Side-chain edits in a minibinder against human Mucin-6

The starting design is an 85-residue minibinder that lays one face of its beta sheet against part of human Mucin-6 (MUC6), a gel-forming mucin of the stomach. All structures and changes in binding described here are computed from predicted complexes, and none is measured.

Target sequence: GHCSLEGGSFVTTFDARPYRFHGTCTYILLQSPQLPEDGALMAVYDKSGVSHSETSLVAVVYLSRQDKIVISQDEVVTNNGEAKWLPYKTRNITVFRQTSTHLQMATSFGLELVVQLRPIFQAYVTVGPQFRGQTRGLCGNFNGDTTDDFTTSMGIAEGTASLFVDSWRAGNCPAALERETDPCS

Starting binder: SMKRIRVYIEVEGDPEKIEEAALKIEEIAKELGVEIFVFVREEDGKTVVVILVEGDEEKVKEFVERVREILKELGAKVEVEEEEL

The binder's second strand runs along the target, with backbone hydrogen bonds from Val38 to target Ala170 and from Val40 to target Arg136. On that strand, Phe37 rests against target Thr26, Met42 and Lys68, and Phe39 against target Ile28 and Leu63. Binder Leu52, on the third strand, also meets Leu63. On the first strand, Tyr8 lies against target Arg65 and hydrogen bonds to the backbone of target Ser64. Around this nonpolar patch, binder Glu35 and Glu54 form salt bridges with target Lys68, and binder Glu10, Glu81 and Glu83 with target Arg65.

Variant 1. I36V+L52Y outperforms the starting design in silico and becomes the incumbent. Tyr52 keeps the leucine's contact with target Leu63, extends to Ser64 and Arg65, and hydrogen bonds to the target backbone at Glu37, Asp38 and Arg65. Binder Tyr8 loses its hydrogen bond, and Glu10 and Glu83 their salt bridges. Binder position 36 only grazes the target loop from Ala170 to Asn172 before and after, so the tyrosine is the likelier contributor, though the edits are not separated.

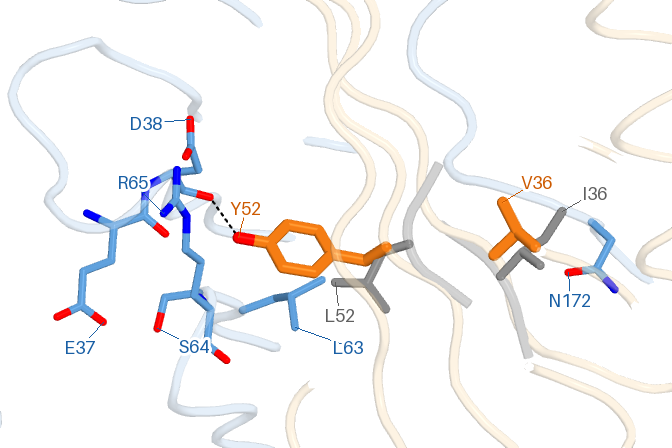
L52Y and I36V, with old side chains in gray, new ones in orange, and target Glu37, Asp38, Leu63, Ser64, Arg65 and Asn172 in blue. Each close-up shows one of several predicted models, with close polar atoms joined by dashes; the description keeps to bonds found in a majority of the models.

Variant 2. K30W+Y52L leaves predicted affinity about level, and the incumbent stays. On the binder's first helix, Lys30 brushes target Asn172, whereas Trp30 finds no lasting partner. Leu52 gives up the tyrosine's hydrogen bonds, but binder Tyr8 regains its bond to target Ser64 and binder Glu10 its bridge to target Arg65. These may be competing ways of holding the same loop.

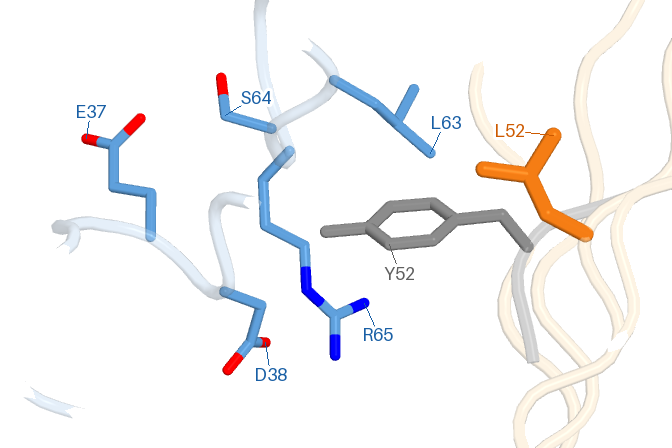
Y52L beside target Glu37, Asp38, Leu63, Ser64 and Arg65.

Variant 3. E35D+V48T+Y52L is expected to be a weaker binder than the incumbent. The complex cannot be placed reliably, so the new contacts are unknown. Aspartate shortens a side chain that bridges to target Lys68, and leucine removes the tyrosine's hydrogen bonding group. Binder Val48, on the third strand, has no regular contact with the target, so any effect of threonine there may come through the fold.

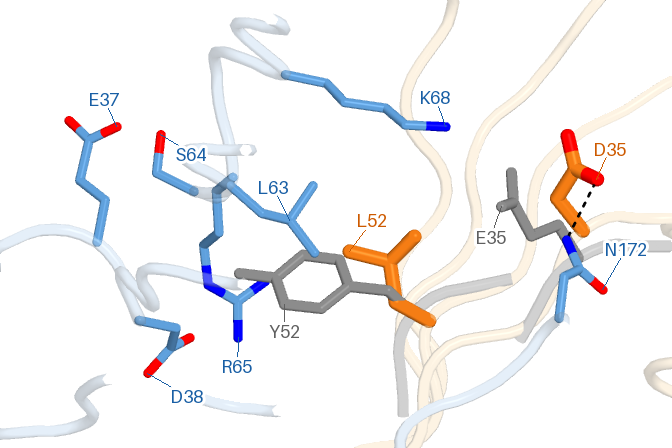
Y52L and E35D, with target residues including Asp38, Leu63, Arg65 and Lys68.

Variant 4. With F39W+Y52V, predicted affinity rises, and both edits carry forward alongside Val36. In the previous incumbent, Phe39 touches target Ile28, Gln31, Ala40, Met42 and Leu63; Trp39 retains Ile28, Gln31 and Leu63. Val52 reaches only target Leu63, while binder Arg6 gains a hydrogen bond to the backbone of target Ser64. A larger ring may fit well beside a smaller neighbor, but the contacts alone do not explain the gain.

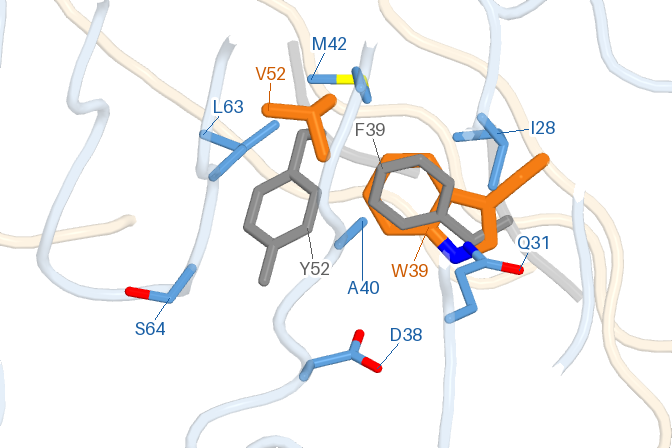
F39W and Y52V among target Ile28, Gln31, Ala40, Met42 and Leu63.

Variant 5. The calculation makes little distinction between W39Y+V52L and the incumbent, which is retained. Tyr39 keeps target Ile28 and trades Gln31 and Leu63 for Met42 and Ala170, while Leu52 meets target Leu63 as valine does. The binder shifts, and its Arg6 exchanges a salt bridge with target Asp38 for a hydrogen bond to target Asn80. This patch appears to accept more than one aromatic and aliphatic pairing.

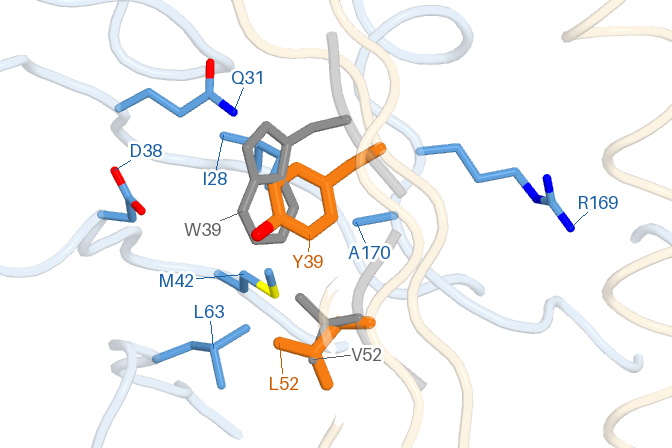
W39Y and V52L near target Ile28, Gln31, Met42, Leu63 and Ala170.

Variant 6. Y8N+E35N+W39S is strongly disfavored by the calculation, and no dependable binding arrangement emerges. In the incumbent, Tyr8 hydrogen bonds to target Asp38 and Arg65, Glu35 engages target Lys68 and Asn172, and Trp39 covers target Ile28, Gln31 and Leu63. Small, neutral, polar replacements probably sacrifice both buried surface and charge pairing, although no single edit can be blamed.

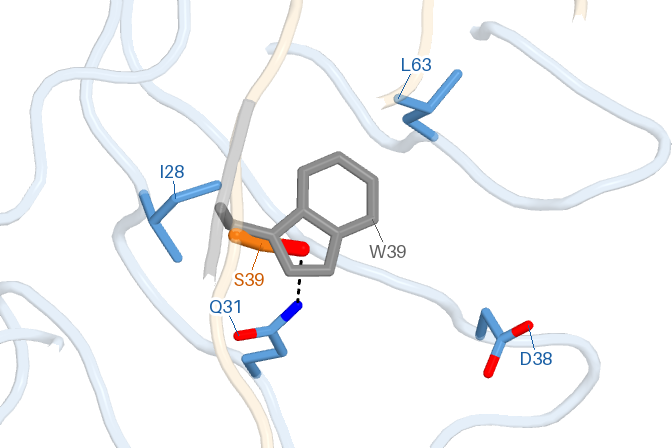
W39S with target Ile28, Gln31, Asp38 and Leu63.

Variant 7. Y8W+W39F+V52L is expected to be a much stronger binder and takes over as incumbent. In place of the tyrosine's hydrogen bonds to target Asp38 and Arg65, Trp8 lies across target Leu63, Ser64 and Arg65. A broad indole plausibly suits this loop, since it can cover both a leucine and the long side chain of an arginine. The binder repositions, with Phe39 against target Ile28, Leu63 and Ala170, Leu52 against target Leu63, and Glu10 again bridging to target Arg65. Two of the edits restore starting residues, so the incumbent now differs from the start only by Y8W+I36V.

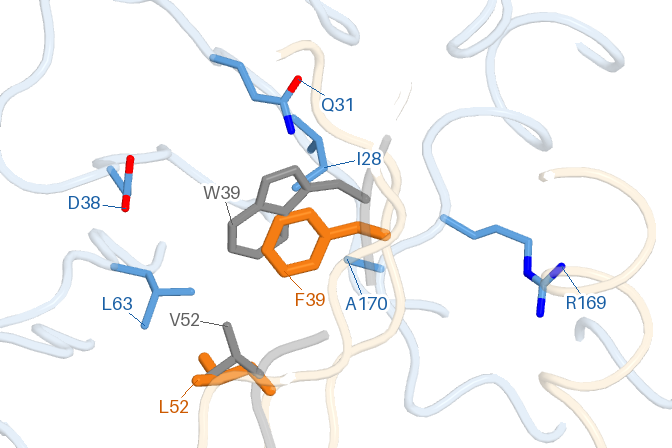
W39F and V52L beside target Ile28, Gln31, Leu63 and Ala170.

Variant 8. Predicted affinity falls sharply with W8Y+L23A+V36T. Tyr8 hydrogen bonds to the backbone of target Ser64 and stays against Arg65, but no longer covers Leu63. Thr36 turns a glancing contact with target Asn172 into a hydrogen bond, which evidently does not compensate. Binder position 23, on the first helix, has no sustained target contact with either residue, so alanine may add to the loss by loosening the binder's own packing.

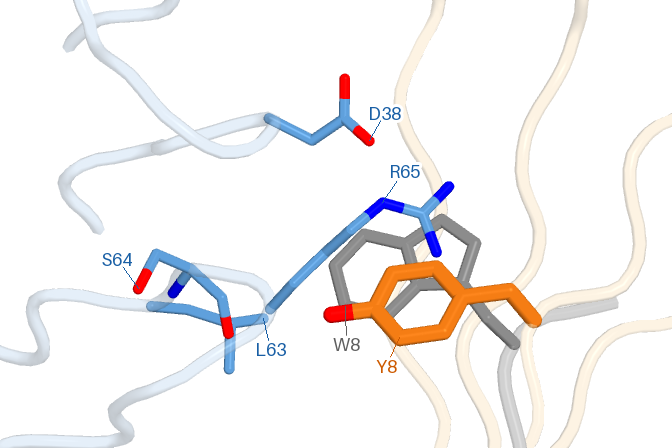
W8Y against target Asp38, Leu63, Ser64 and Arg65.

Variant 9. R6Y+W8Y+E54T underperforms the incumbent in silico by a wide margin. Its placement is too uncertain for new contacts to be read. The edits replace the arginine that hydrogen bonds to target Asn80, the indole over target Leu63, and a glutamate paired with target Lys68. Disturbing all of these together may leave too little to orient the sheet.

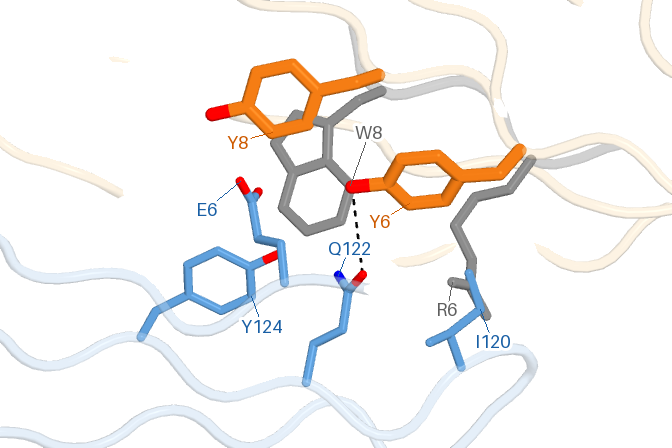
R6Y and W8Y, with the old binder laid onto the new pose, near target Glu6, Ile120, Gln122 and Tyr124.

Variant 10. W8Y+L52F is expected to reduce affinity substantially. Phe52 extends beyond target Leu63 to Ser64 and Arg65, the surface that binder Trp8 covers in the incumbent, while Tyr8 hydrogen bonds to target Asp38 and Arg65. Binder Glu10 loses its bridge to target Arg65, and the backbone of binder Val40 its bond to target Gln31. Reaching this loop from binder position 52 seems a poor substitute for the indole at position 8.

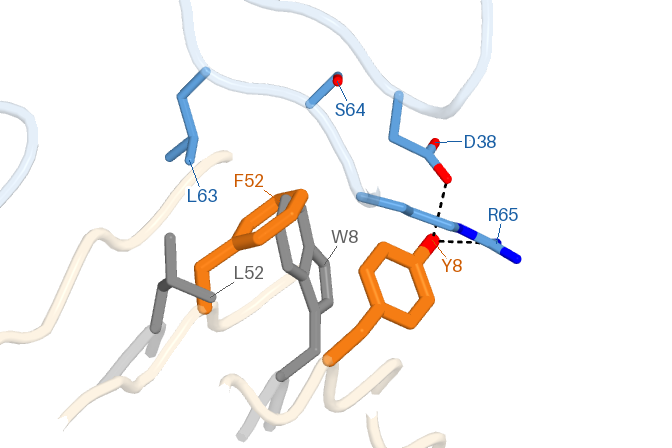
W8Y and L52F with target Asp38, Leu63, Ser64 and Arg65.

Variant 11. The calculation disfavors W8Y+E16L+E19Y. On the binder's first helix, Leu16 comes just within reach of target Met154. Tyr19 settles against target Met154 and Arg169 and hydrogen bonds to the target backbone at Ser167 and Arg169, where the glutamate only skims Met154. Tyr8 again bonds to target Ser64 and loses Leu63. The added helix contacts may offset part of that loss, but the combination falls short.

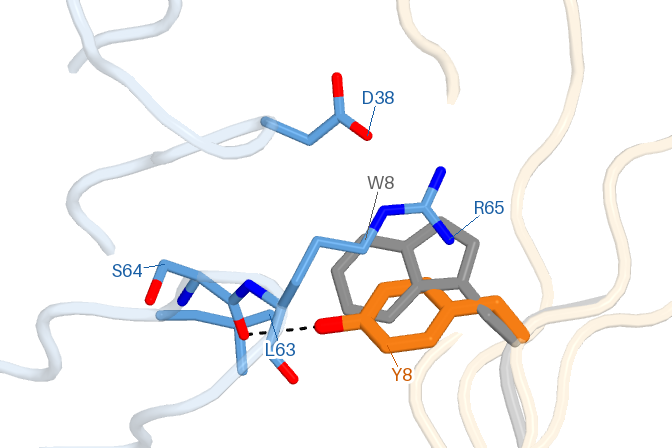
W8Y next to target Asp38, Leu63, Ser64 and Arg65.

Variant 12. For W8Y+V40I, predicted affinity falls. Ile40 behaves like valine, touching target Ser153 and keeping the backbone hydrogen bond to target Gln31. Tyr8 exchanges contact with target Leu63 for the bond to Ser64, and binder Glu83 gains a hydrogen bond to target Gln66. With so little changing at binder position 40, the lost tryptophan is the most plausible cause.

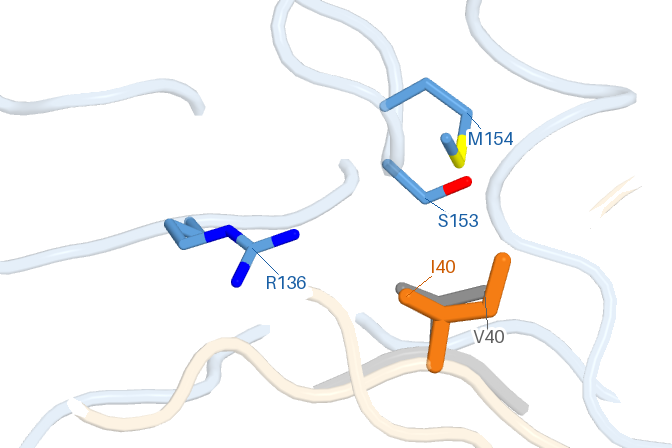
V40I near target Arg136, Ser153 and Met154.

Variant 13. L52W alone is expected to enhance affinity, and it joins the incumbent. Trp52 keeps target Leu63 and also lies against Lys68, whose long aliphatic stem and terminal charge are both good partners for an indole. Binder Phe37 gains contact with the same two target residues, while binder Glu54 loses its packing and salt bridge with Lys68. The gain belongs to this edit, and it suggests that aromatic cover here is worth more than the displaced ion pair.

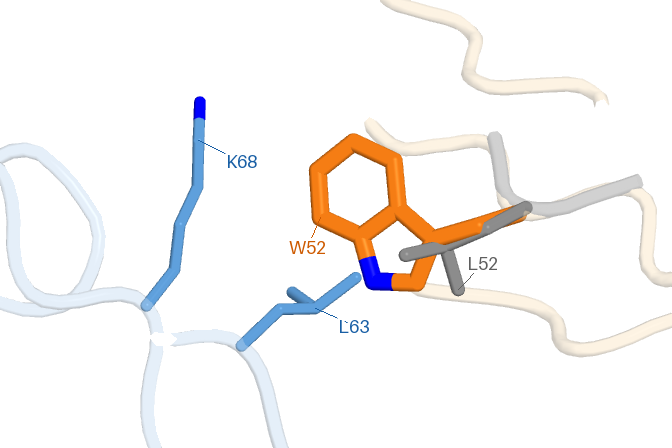
L52W with target Leu63 and Lys68.

Variant 14. W8Y+W52L+E54Y is expected to be a far weaker binder than the incumbent. Tyr8 touches only target Arg65, and Leu52 only target Leu63. Tyr54 does reach target Leu63 and Lys68, where the incumbent's glutamate has no persistent contact. Even so, a ring farther along the third strand apparently cannot stand in for both tryptophans.

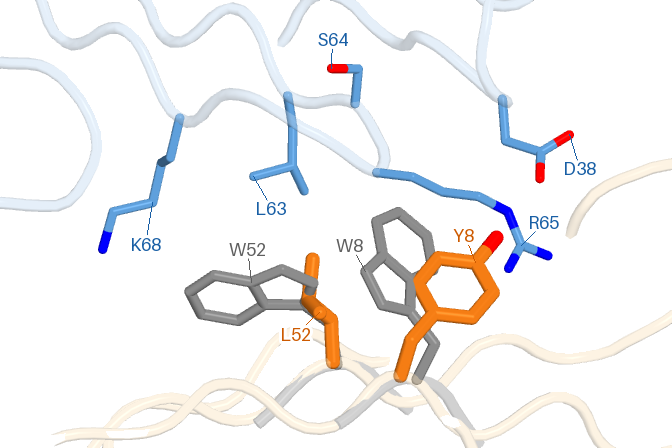
W8Y and W52L among target Asp38, Leu63, Ser64, Arg65 and Lys68.

Variant 15. W8Y+V40Y+W52L underperforms heavily in silico. Tyr40 keeps the valine's contacts and adds target Met154, but binder Glu42 loses its salt bridge to target Arg136. Binder position 8 lets go of target Leu63, and position 52 of target Lys68. Binder Glu54 recovers its bridge to that lysine without rescuing the result, which is consistent with the indoles mattering more.

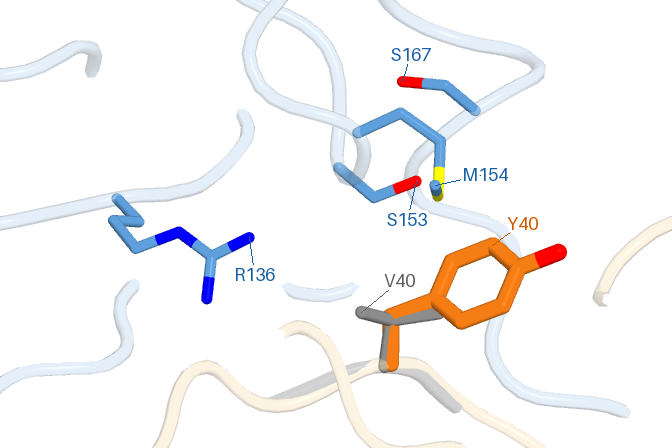
V40Y beside target Arg136, Ser153, Met154 and Ser167.

The best design overall is variant 13, which carries Y8W+I36V+L52W relative to the start. Its interface is predicted with confidence, and it is expected to be a much stronger binder than the starting design.

Final binder: SMKRIRVWIEVEGDPEKIEEAALKIEEIAKELGVEVFVFVREEDGKTVVVIWVEGDEEKVKEFVERVREILKELGAKVEVEEEEL

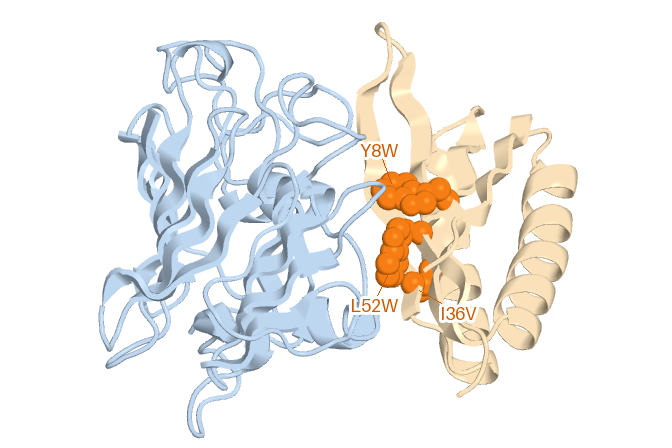
The whole final complex, with the target in pale blue, the binder in pale orange and the side chains that differ from the start as orange spheres.

The predictions favor a sheet that gathers aromatic side chains around target Leu63. At binder position 8 they favor tryptophan, spanning target Leu63 to Arg65: every return to tyrosine fares worse, though always alongside other edits. Binder position 52 tolerates several residues, but with Trp8 present, tryptophan beats leucine in a direct comparison and reaches target Lys68. Binder Phe37, never varied, covers target Thr26 and Met42. Binder position 39 accommodates phenylalanine, tyrosine or tryptophan over target Ile28, given a suitable neighbor. Binder Val36 is carried along with no demonstrated benefit of its own.

Around that center, the favored design keeps the second strand's backbone hydrogen bonds to target Ala170 and Gln31, Arg6 toward target Asn80, and glutamates facing target Arg65, Lys68 and Arg136. The predictions argue against combinations that shrink the central aromatics or strip away several polar partners at once. They also argue against giving up Trp8 for extra hydrogen bonds or peripheral contacts near target Met154 and Asn172.